Target, an HTH LysR-type domain-containing protein from a Clostridiales bacterium: MYTKVRVTLRNDDCEHEGHGFGRGIELLLAGVERHGSLNRAAKEMGMAYSKAWRIIKQAEEEFHIELLSRDGPHGSTLTEEGRVLFGRYVEMLHAAEQGALAVFDKYYKDIR

Starting nanobody: EVQLVESGGGLVQAGGSLRLSCVASGITSSFFYAAWYRQPPGNERDWVATISQGGTYAADSVKGRFTVSRDNAKNTLYLQMNSLEPEDTATYYCWDALRQIWGQGTLVTVSS

Backbone model:
């Protein structure tokens, strides 16, 4: 038995469609941080490159920031604002996981 | 591609100190959100300490004894471990949360 947590950030002043900042963007940005390439990040996830760009652009529109910048002719990197938002997302996710584990351990820690 | 390499583990007597290092290599530089975990022999990997943009956090079992820090000019994360106890014996792992990668681990053995 185990617990799993998901967090999604939304901008509540956004009137148009959006999916927020969640699992998909988390994995794409982690891949960009590892590879310096959105194409490689998308490929690693089995995701079409055009879909990966659409996901990033929708989040950029919702949060009014740039998440990626072009790093030469063949690569992408996170912007400074992108890294700050991603880091805060990861911090929120960790806090939520620790809270869930504290309750989980109260009831289920002794199952070995 | 980014890789994490831990060092500084070894054998130490109870009451002693060690400083672990984790060097990030590859195409990117900074630790934005990083952590130390440890895996005692025959046990699960446990969270030890985290450094984020907003500060540092440590597990209750090591609070006051272990301090996480970073030197982003050297792409290095540190864990200062003081007042070591035999229960601190474990393989210690560095975790980069934004890139979602682990180091290979460094063994710390605390003798009584």
């Amino acid at each position: 038995m185990y617990t799993k947590v998901r967090v999604t950030l939304r901008n509540d002043d956004c009137e148009h469609e959006g999916h927020g900042f969640g699992r998909g963007i988390e994995l794409l940005l982690a891949g960009v941080e590892r590879h310096g390439s959105l194409n490689r990040a998308a490929k690693e996830m089995g995701m079409a490159y055009s879909k990966a760009w659409r996901i990033i652009k929708q989040a950029e529109e919702e949060f009014h920031i740039e998440l990626l910048s072009r790093d030469g002719p063949h690569g992408s990197t996170l912007t400074e604002e992108g890294r700050v938002l991603f880091g805060r997302y990861v911090e929120m996710l960790h806090a939520a996981e620790q809270g869930a584990l504290a309750v989980f351990d109260k009831y289920y820690k002794d199952i070995r | 591609e980014v890789q994490l390499v831990e060092s500084g583990g070894g054998l130490v007597q109870a009451g002693g100190s060690l400083r672990l290092s984790c060097v990030a290599s590859g195409i990117t530089s900074s630790f934005f959100y990083a952590a130390w975990y440890r895996q005692p022999p025959g046990n699960e990997r446990d969270w030890v300490a985290t450094i984020s943009q907003g500060g540092t956090y440590a597990a209750d079992s090591v609070k006051g004894r272990f301090t996480v820090s970073r030197d982003n000019a050297k792409n290095t994360l540190y864990l200062q471990m003081n007042s070591l106890e035999p229960e601190d014996t474990a393989t210690y792992y560095c975790w980069d949360a934004l890139r979602q990668i682990w180091g290979q681990g460094t063994l710390v053995t605390v003798s009584s």

The site is mostly helical, spanning target residues Glu26 to Arg34 and Glu80 to Gln98, with hydrophobic Phe86 and Val90 among many charged side chains. Numbering is sequential along each chain, not by an antibody scheme. Every structure and binding effect here comes from a prediction model, and nothing is measured.

The first mutant is Arg99Lys in CDR3, where the arginine forms a salt bridge with target Glu33 and a backbone hydrogen bond to Arg34. Carrying lysine, the nanobody is predicted to bind more strongly. Lys99 loses the salt bridge but keeps the backbone bond and rests against both residues, while binder Glu1 pairs with target Arg40. The slimmer cation may simply fit better. This becomes the current lead.

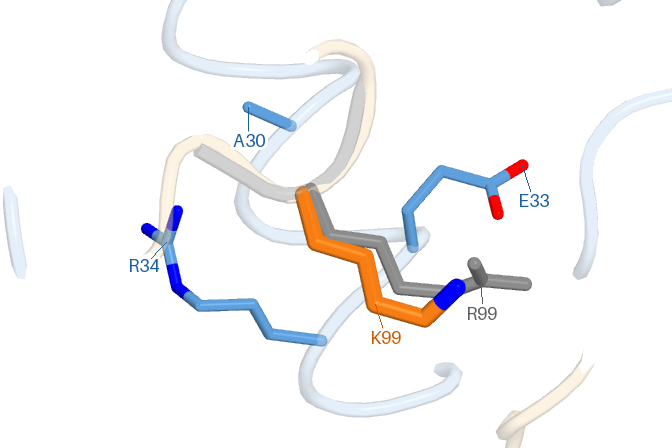
Arg99Lys beside target Glu33 and Arg34, with the old side chain gray, the new one orange and target residues blue. Here and below, any dashes link polar atoms that lie close in one sampled model; only those that persist from model to model count as bonds in the text.

Next come Phe32Tyr and Tyr33Phe in CDR1. Phe32 lies against target Arg83, and Tyr33 against target Val90 and Glu91. Binding drops sharply, per the model. The new rings add contacts with target Val84 and His94, so the local contacts don't explain the loss.

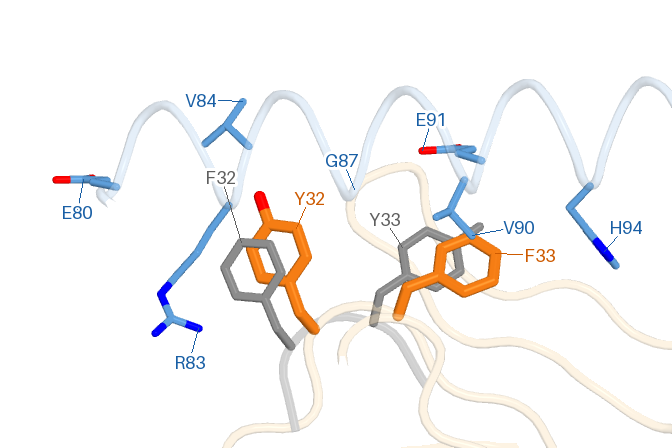
Phe32Tyr and Tyr33Phe near target Arg83, Val84, Val90, Glu91 and His94.

Tyr57Trp and Leu98Phe enlarge a CDR2 residue that grazes target Glu91 and a CDR3 residue seated on target Phe86 and Val90. The pair seems to hurt predicted binding badly. The model cannot place the nanobody reliably, and crowding at either position could be responsible.

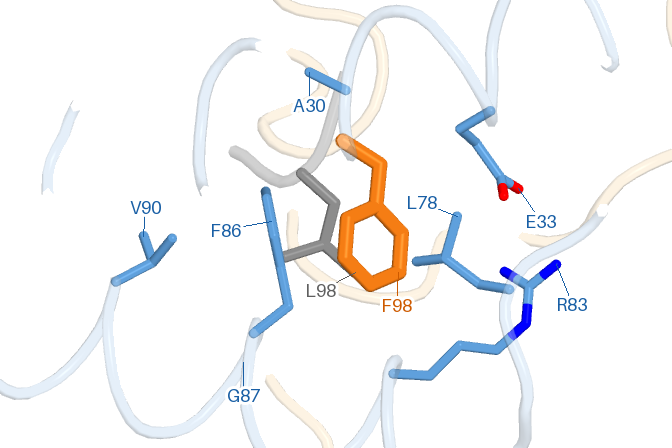
Leu98Phe with target Arg83, Phe86 and Val90.

Thr28Ser comes with Lys99Leu. Thr28 in CDR1 hydrogen-bonds to the backbone of target Glu33, and Lys99 leans on target Glu33 and Arg34. The modelled interaction suffers greatly, leaving no dependable pose. Removing a positive charge beside a glutamate is a plausible cause, though Ser28 may contribute.

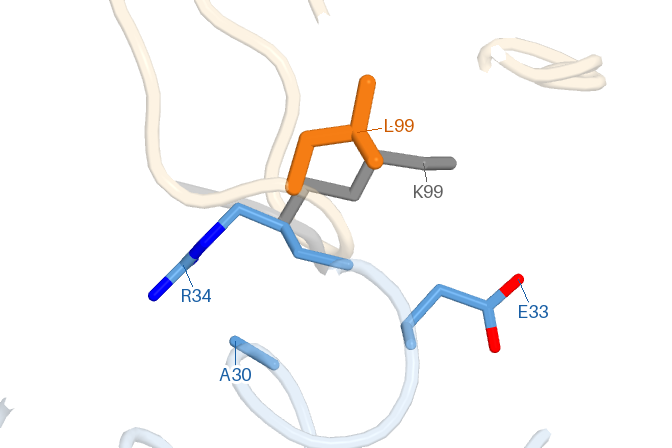
Lys99Leu with target Ala30, Glu33 and Arg34.

Consider Leu98Thr alone, replacing the leucine that covers target Phe86 and Val90. Relative to the current lead, predicted affinity is much lower, and no clear binding mode emerges. Threonine is probably too short and polar for this hydrophobic patch.

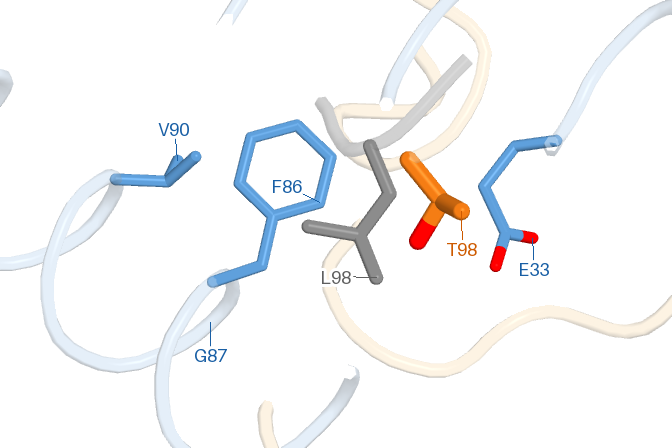
Leu98Thr overlaid on the earlier pose, near target Phe86 and Val90.

Lys99Ala cuts back the side chain lying along target Glu33 and Arg34. With it, the nanobody is expected to be a far weaker binder, and its placement becomes uncertain. Alanine could still make the backbone hydrogen bond, which suggests that the side chain's reach or charge matters.

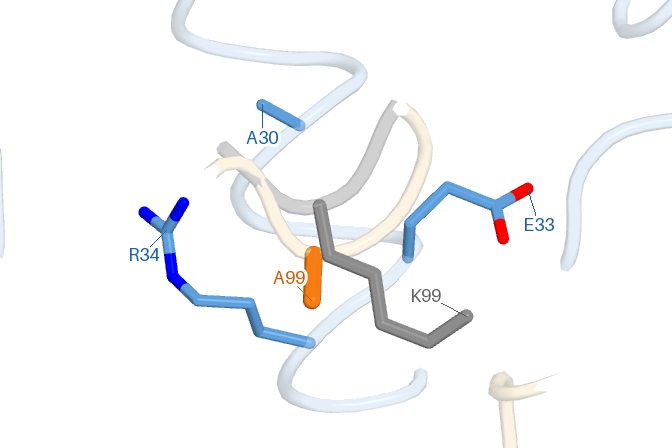
Lys99Ala overlaid on the earlier pose, near target Glu33 and Arg34.

Ile27Val and Leu98Trp alter a CDR1 residue that brushes target His35 and the leucine on target Phe86 and Val90. Computed binding falls steeply, with no trustworthy pose. Tryptophan may be too bulky for the patch, although its effect can't be separated from that of Val27.

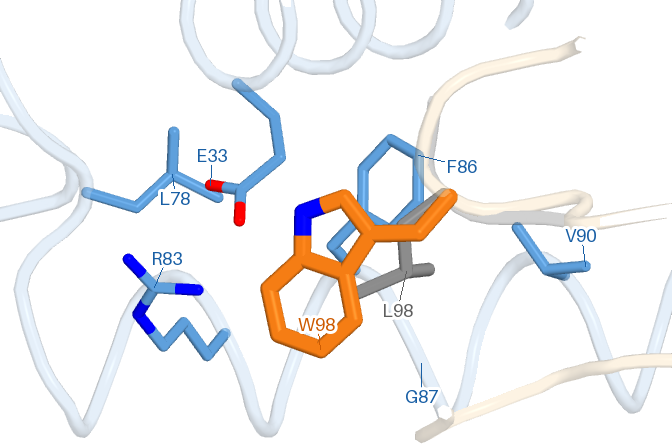
Leu98Trp with target Arg83, Phe86 and Val90.

Ile27Met changes the same light contact with target His35, while Lys99Arg restores the original residue beside target Glu33 and Arg34. In the model, this seems to hurt binding. Met27 finds no lasting contact, and Arg99 regains its salt bridge but no longer packs against target Arg34. As in the first mutant, a salt bridge need not mark the preferred residue.

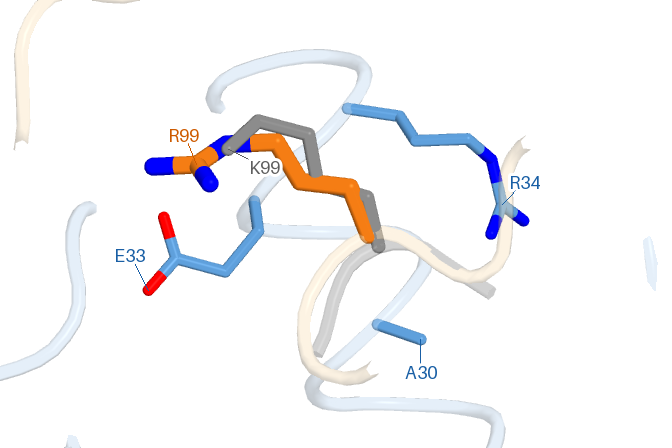
Lys99Arg with target Ala30, Glu33 and Arg34.

Tyr33Lys replaces the ring on target Val90 and Glu91, and Ile101Val shortens a CDR3 residue touching target Arg34. The predicted interaction suffers heavily, and the nanobody has no settled position. Lysine might look like a good partner for Glu91, but lost packing at either binder position could outweigh that attraction.

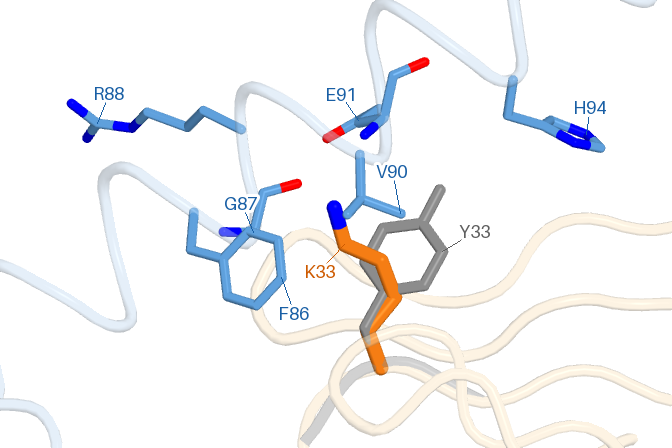
Tyr33Lys overlaid on the earlier pose, near target Val90, Glu91 and His94.

Take Phe32Leu with Lys99Ile, where the ring meets target Arg83 and the lysine meets target Glu33 and Arg34. Computed affinity is greatly lowered. Leu32 still reaches Arg83, but Ile99 retains only the backbone bond. That fits a need for a long cation at 99, though losing the ring at 32 may also cost something.

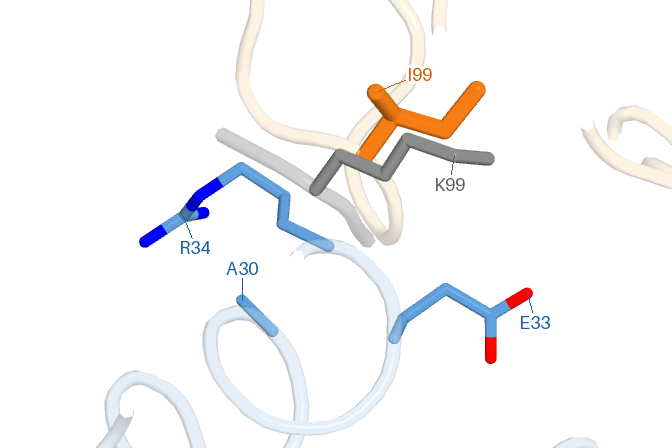
Lys99Ile with target Ala30, Glu33 and Arg34.

Phe32Tyr is now paired with Ala97Gly in CDR3. Phe32 sits against target Arg83, while Ala97 only skims target Val90. Carrying both, the nanobody is predicted to be a stronger binder than the current lead. Tyr32 keeps the Arg83 contact and hydrogen-bonds to target Glu80. In CDR2, Ser52 gains a hydrogen bond to target Glu91, and Gln53 gains one to the backbone of target Val84. The new hydroxyl, a more flexible CDR3 or both could be responsible. This becomes the current lead, with Lys99 retained.

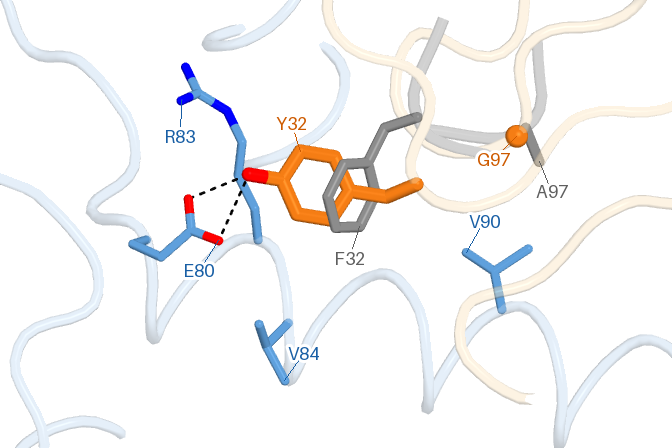
Phe32Tyr and Ala97Gly with target Glu80, Arg83, Val84 and Val90.

Tyr33Phe alone removes the hydroxyl from a ring that now touches target Val90, Glu91 and His94. Binding drops a long way, per the model, and no reliable pose remains. Tyr33 shows no hydrogen bond to the target in the current lead, so its contacts offer no explanation.

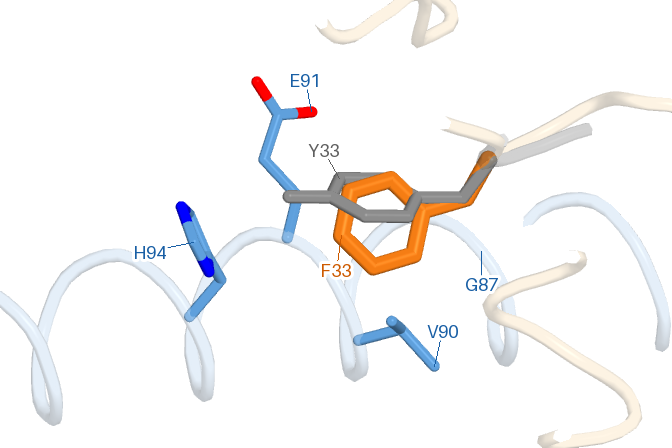
Tyr33Phe overlaid on the earlier pose, near target Val90, Glu91 and His94.

Tyr33Trp puts a larger ring where tyrosine meets those same target residues. It seems to do serious harm to predicted binding, and the model cannot settle on a complex. The indole may be too large for the space.

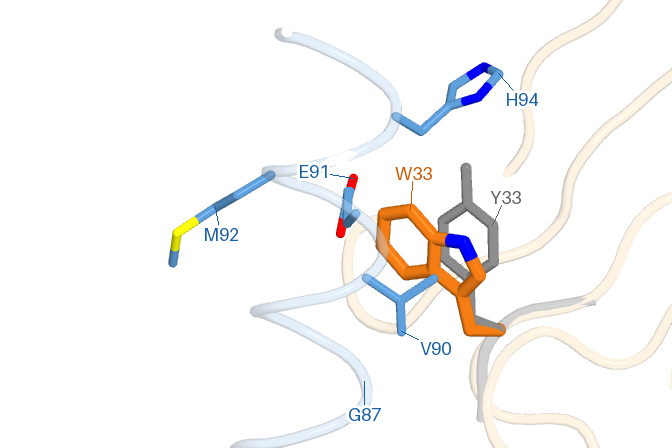
Tyr33Trp overlaid on the earlier pose, near target Val90, Glu91 and His94.

Tyr32Ser keeps a hydroxyl but removes the ring lying against target Glu80 and Arg83. The modelled interaction suffers severely. Ser32 makes no stable contact, and binder Leu98 loses touch with target Arg83, although Lys99 gains a salt bridge to target Glu33. Serine is presumably too short to span the gap.

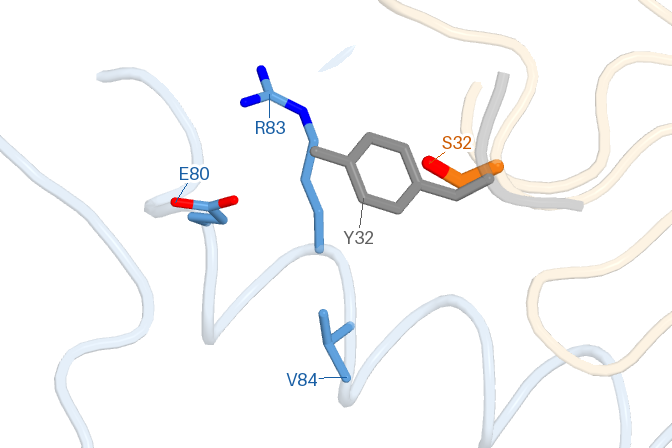
Tyr32Ser with target Glu80, Arg83 and Val84.

Consider Thr28Ser with Tyr32Phe. Thr28 hydrogen-bonds to target Glu33, Tyr32 does so to target Glu80, and both touch target Arg83. Predicted affinity is about unchanged, and the current lead stays. Phe32 keeps the Arg83 packing without the Glu80 bond, while Ser28 hydrogen-bonds to both Glu33 and Arg83. The ring therefore seems more important than its hydroxyl, unless Ser28 is compensating.

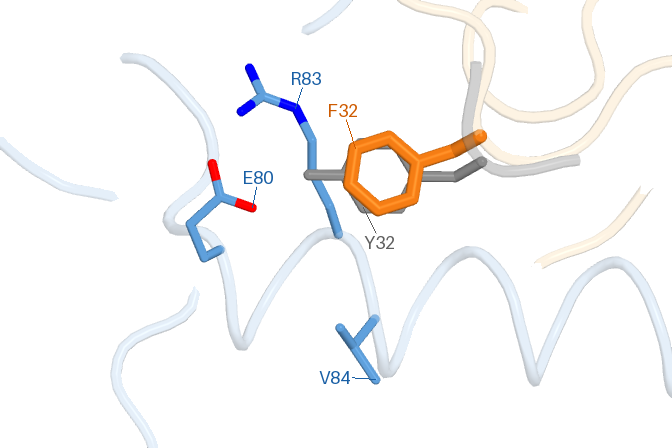
Tyr32Phe with target Glu80, Arg83 and Val84.

Tyr32Glu and Gly97Ala replace the ring on target Glu80 and Arg83 and restore a methyl group at the edge of target Val90. This mutant is expected to be a much weaker binder. Glu32 still touches Arg83, but forms no salt bridge and loses Glu80. Repulsion between the two acids and loss of the ring are plausible causes, and Ala97 may add to them.

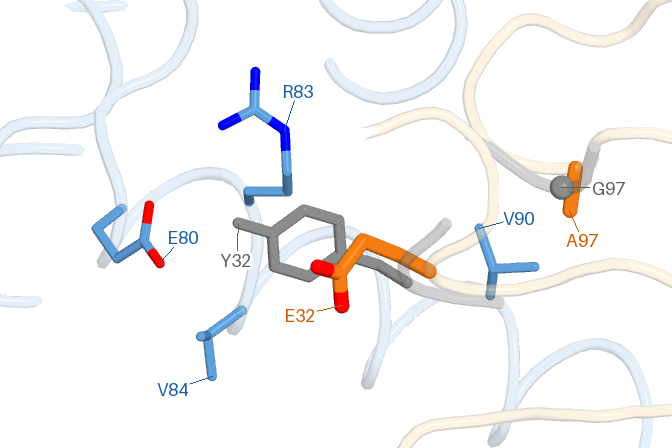
Tyr32Glu and Gly97Ala with target Glu80, Arg83, Val84 and Val90.

Tyr33Phe is next combined with its CDR1 neighbour, Ala34Leu. Tyr33 rests on target Val90, Glu91 and His94, whereas Ala34 has no persistent target contact. Binding rises, per the model. Phe33 keeps the same partners, and Leu34 also stays off the target. In the framework, Asp46 gains a salt bridge to target Arg112, and Trp47 hydrogen-bonds to target His94 and meets Gln98, while some packing elsewhere is lost.

Tyr33Phe alone fares badly on the same background, so Leu34 makes the difference, perhaps by adjusting the nanobody's own packing. Whether it would help alongside Tyr33 is untested. Both replacements join the current lead.

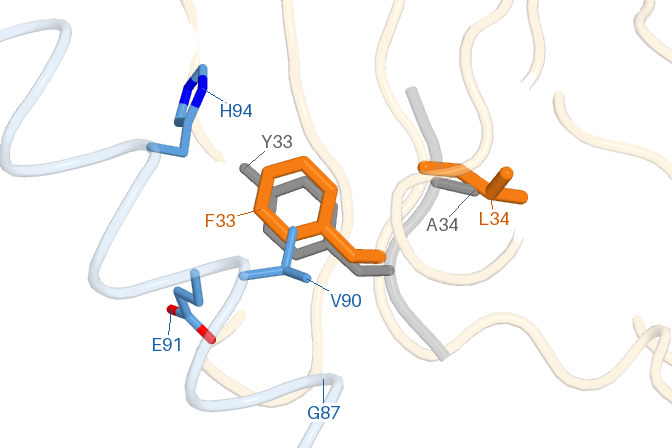
Tyr33Phe and Ala34Leu with target Val90, Glu91 and His94.

Gln53Glu and Gly54His change CDR2, where Gln53 hydrogen-bonds to the backbone of target Val84 and the Gly54 backbone bonds to target Glu91. Together they seem very damaging to computed binding, leaving no convincing pose. Glutamate lacks glutamine's hydrogen-bond donor and histidine may strain a turn suited to glycine, so either could be the cause.

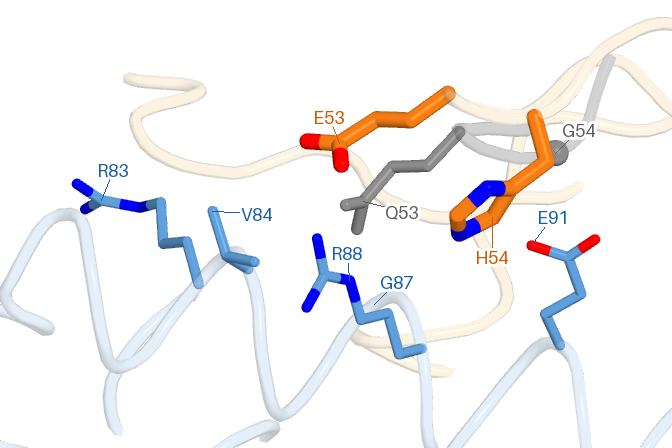
Gln53Glu and Gly54His overlaid on the earlier pose, near target Val84, Arg88 and Glu91.

The best design overall carries Phe32Tyr, Tyr33Phe, Ala34Leu, Ala97Gly and Arg99Lys. It is predicted to bind far better than the starting nanobody, with a confidently modelled interface.

Its sequence: EVQLVESGGGLVQAGGSLRLSCVASGITSSFYFLAWYRQPPGNERDWVATISQGGTYAADSVKGRFTVSRDNAKNTLYLQMNSLEPEDTATYYCWDGLKQIWGQGTLVTVSS

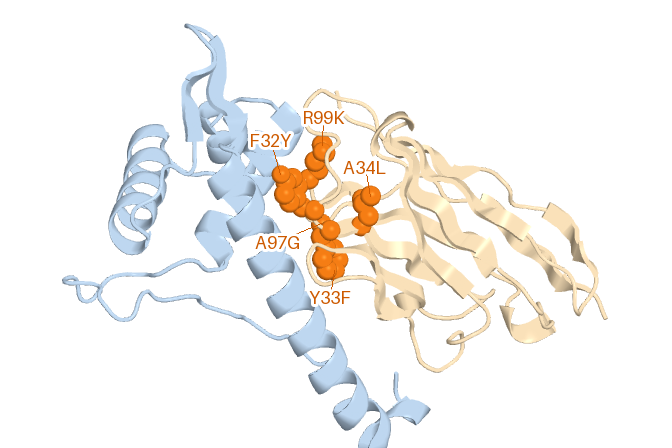
The whole final complex, with the target pale blue, the binder pale orange and side chains that differ from the start as orange spheres.

For this target, the predictions favor a CDR3 with leucine at 98, against target Arg83 and Phe86, and a long cation at 99, preferably lysine, beside target Glu33 and Arg34. In CDR1 they favor an aromatic ring at 32 on target Arg83, with tyrosine also reaching Glu80, and the best design pairs it with Gly97. Position 33 suits a six-membered ring over target Val90, Glu91 and His94: tyrosine, or phenylalanine when Leu34 accompanies it.

Polar contacts surround this core. Binder Ser52, Gly54 and Tyr57 bond to target Glu91, and binder Gln53, Gln100, Trp47 and Asp46 engage target Val84, Glu26, His94 and Arg112, respectively.

Single replacements argue against threonine at 98, alanine at 99, serine at 32 and tryptophan at 33. With less certainty, because they come in pairs, the predictions also disfavor aromatics at 98, branched hydrophobic residues at 99, leucine or glutamate at 32, lysine at 33, and glutamate at 53 with histidine at 54.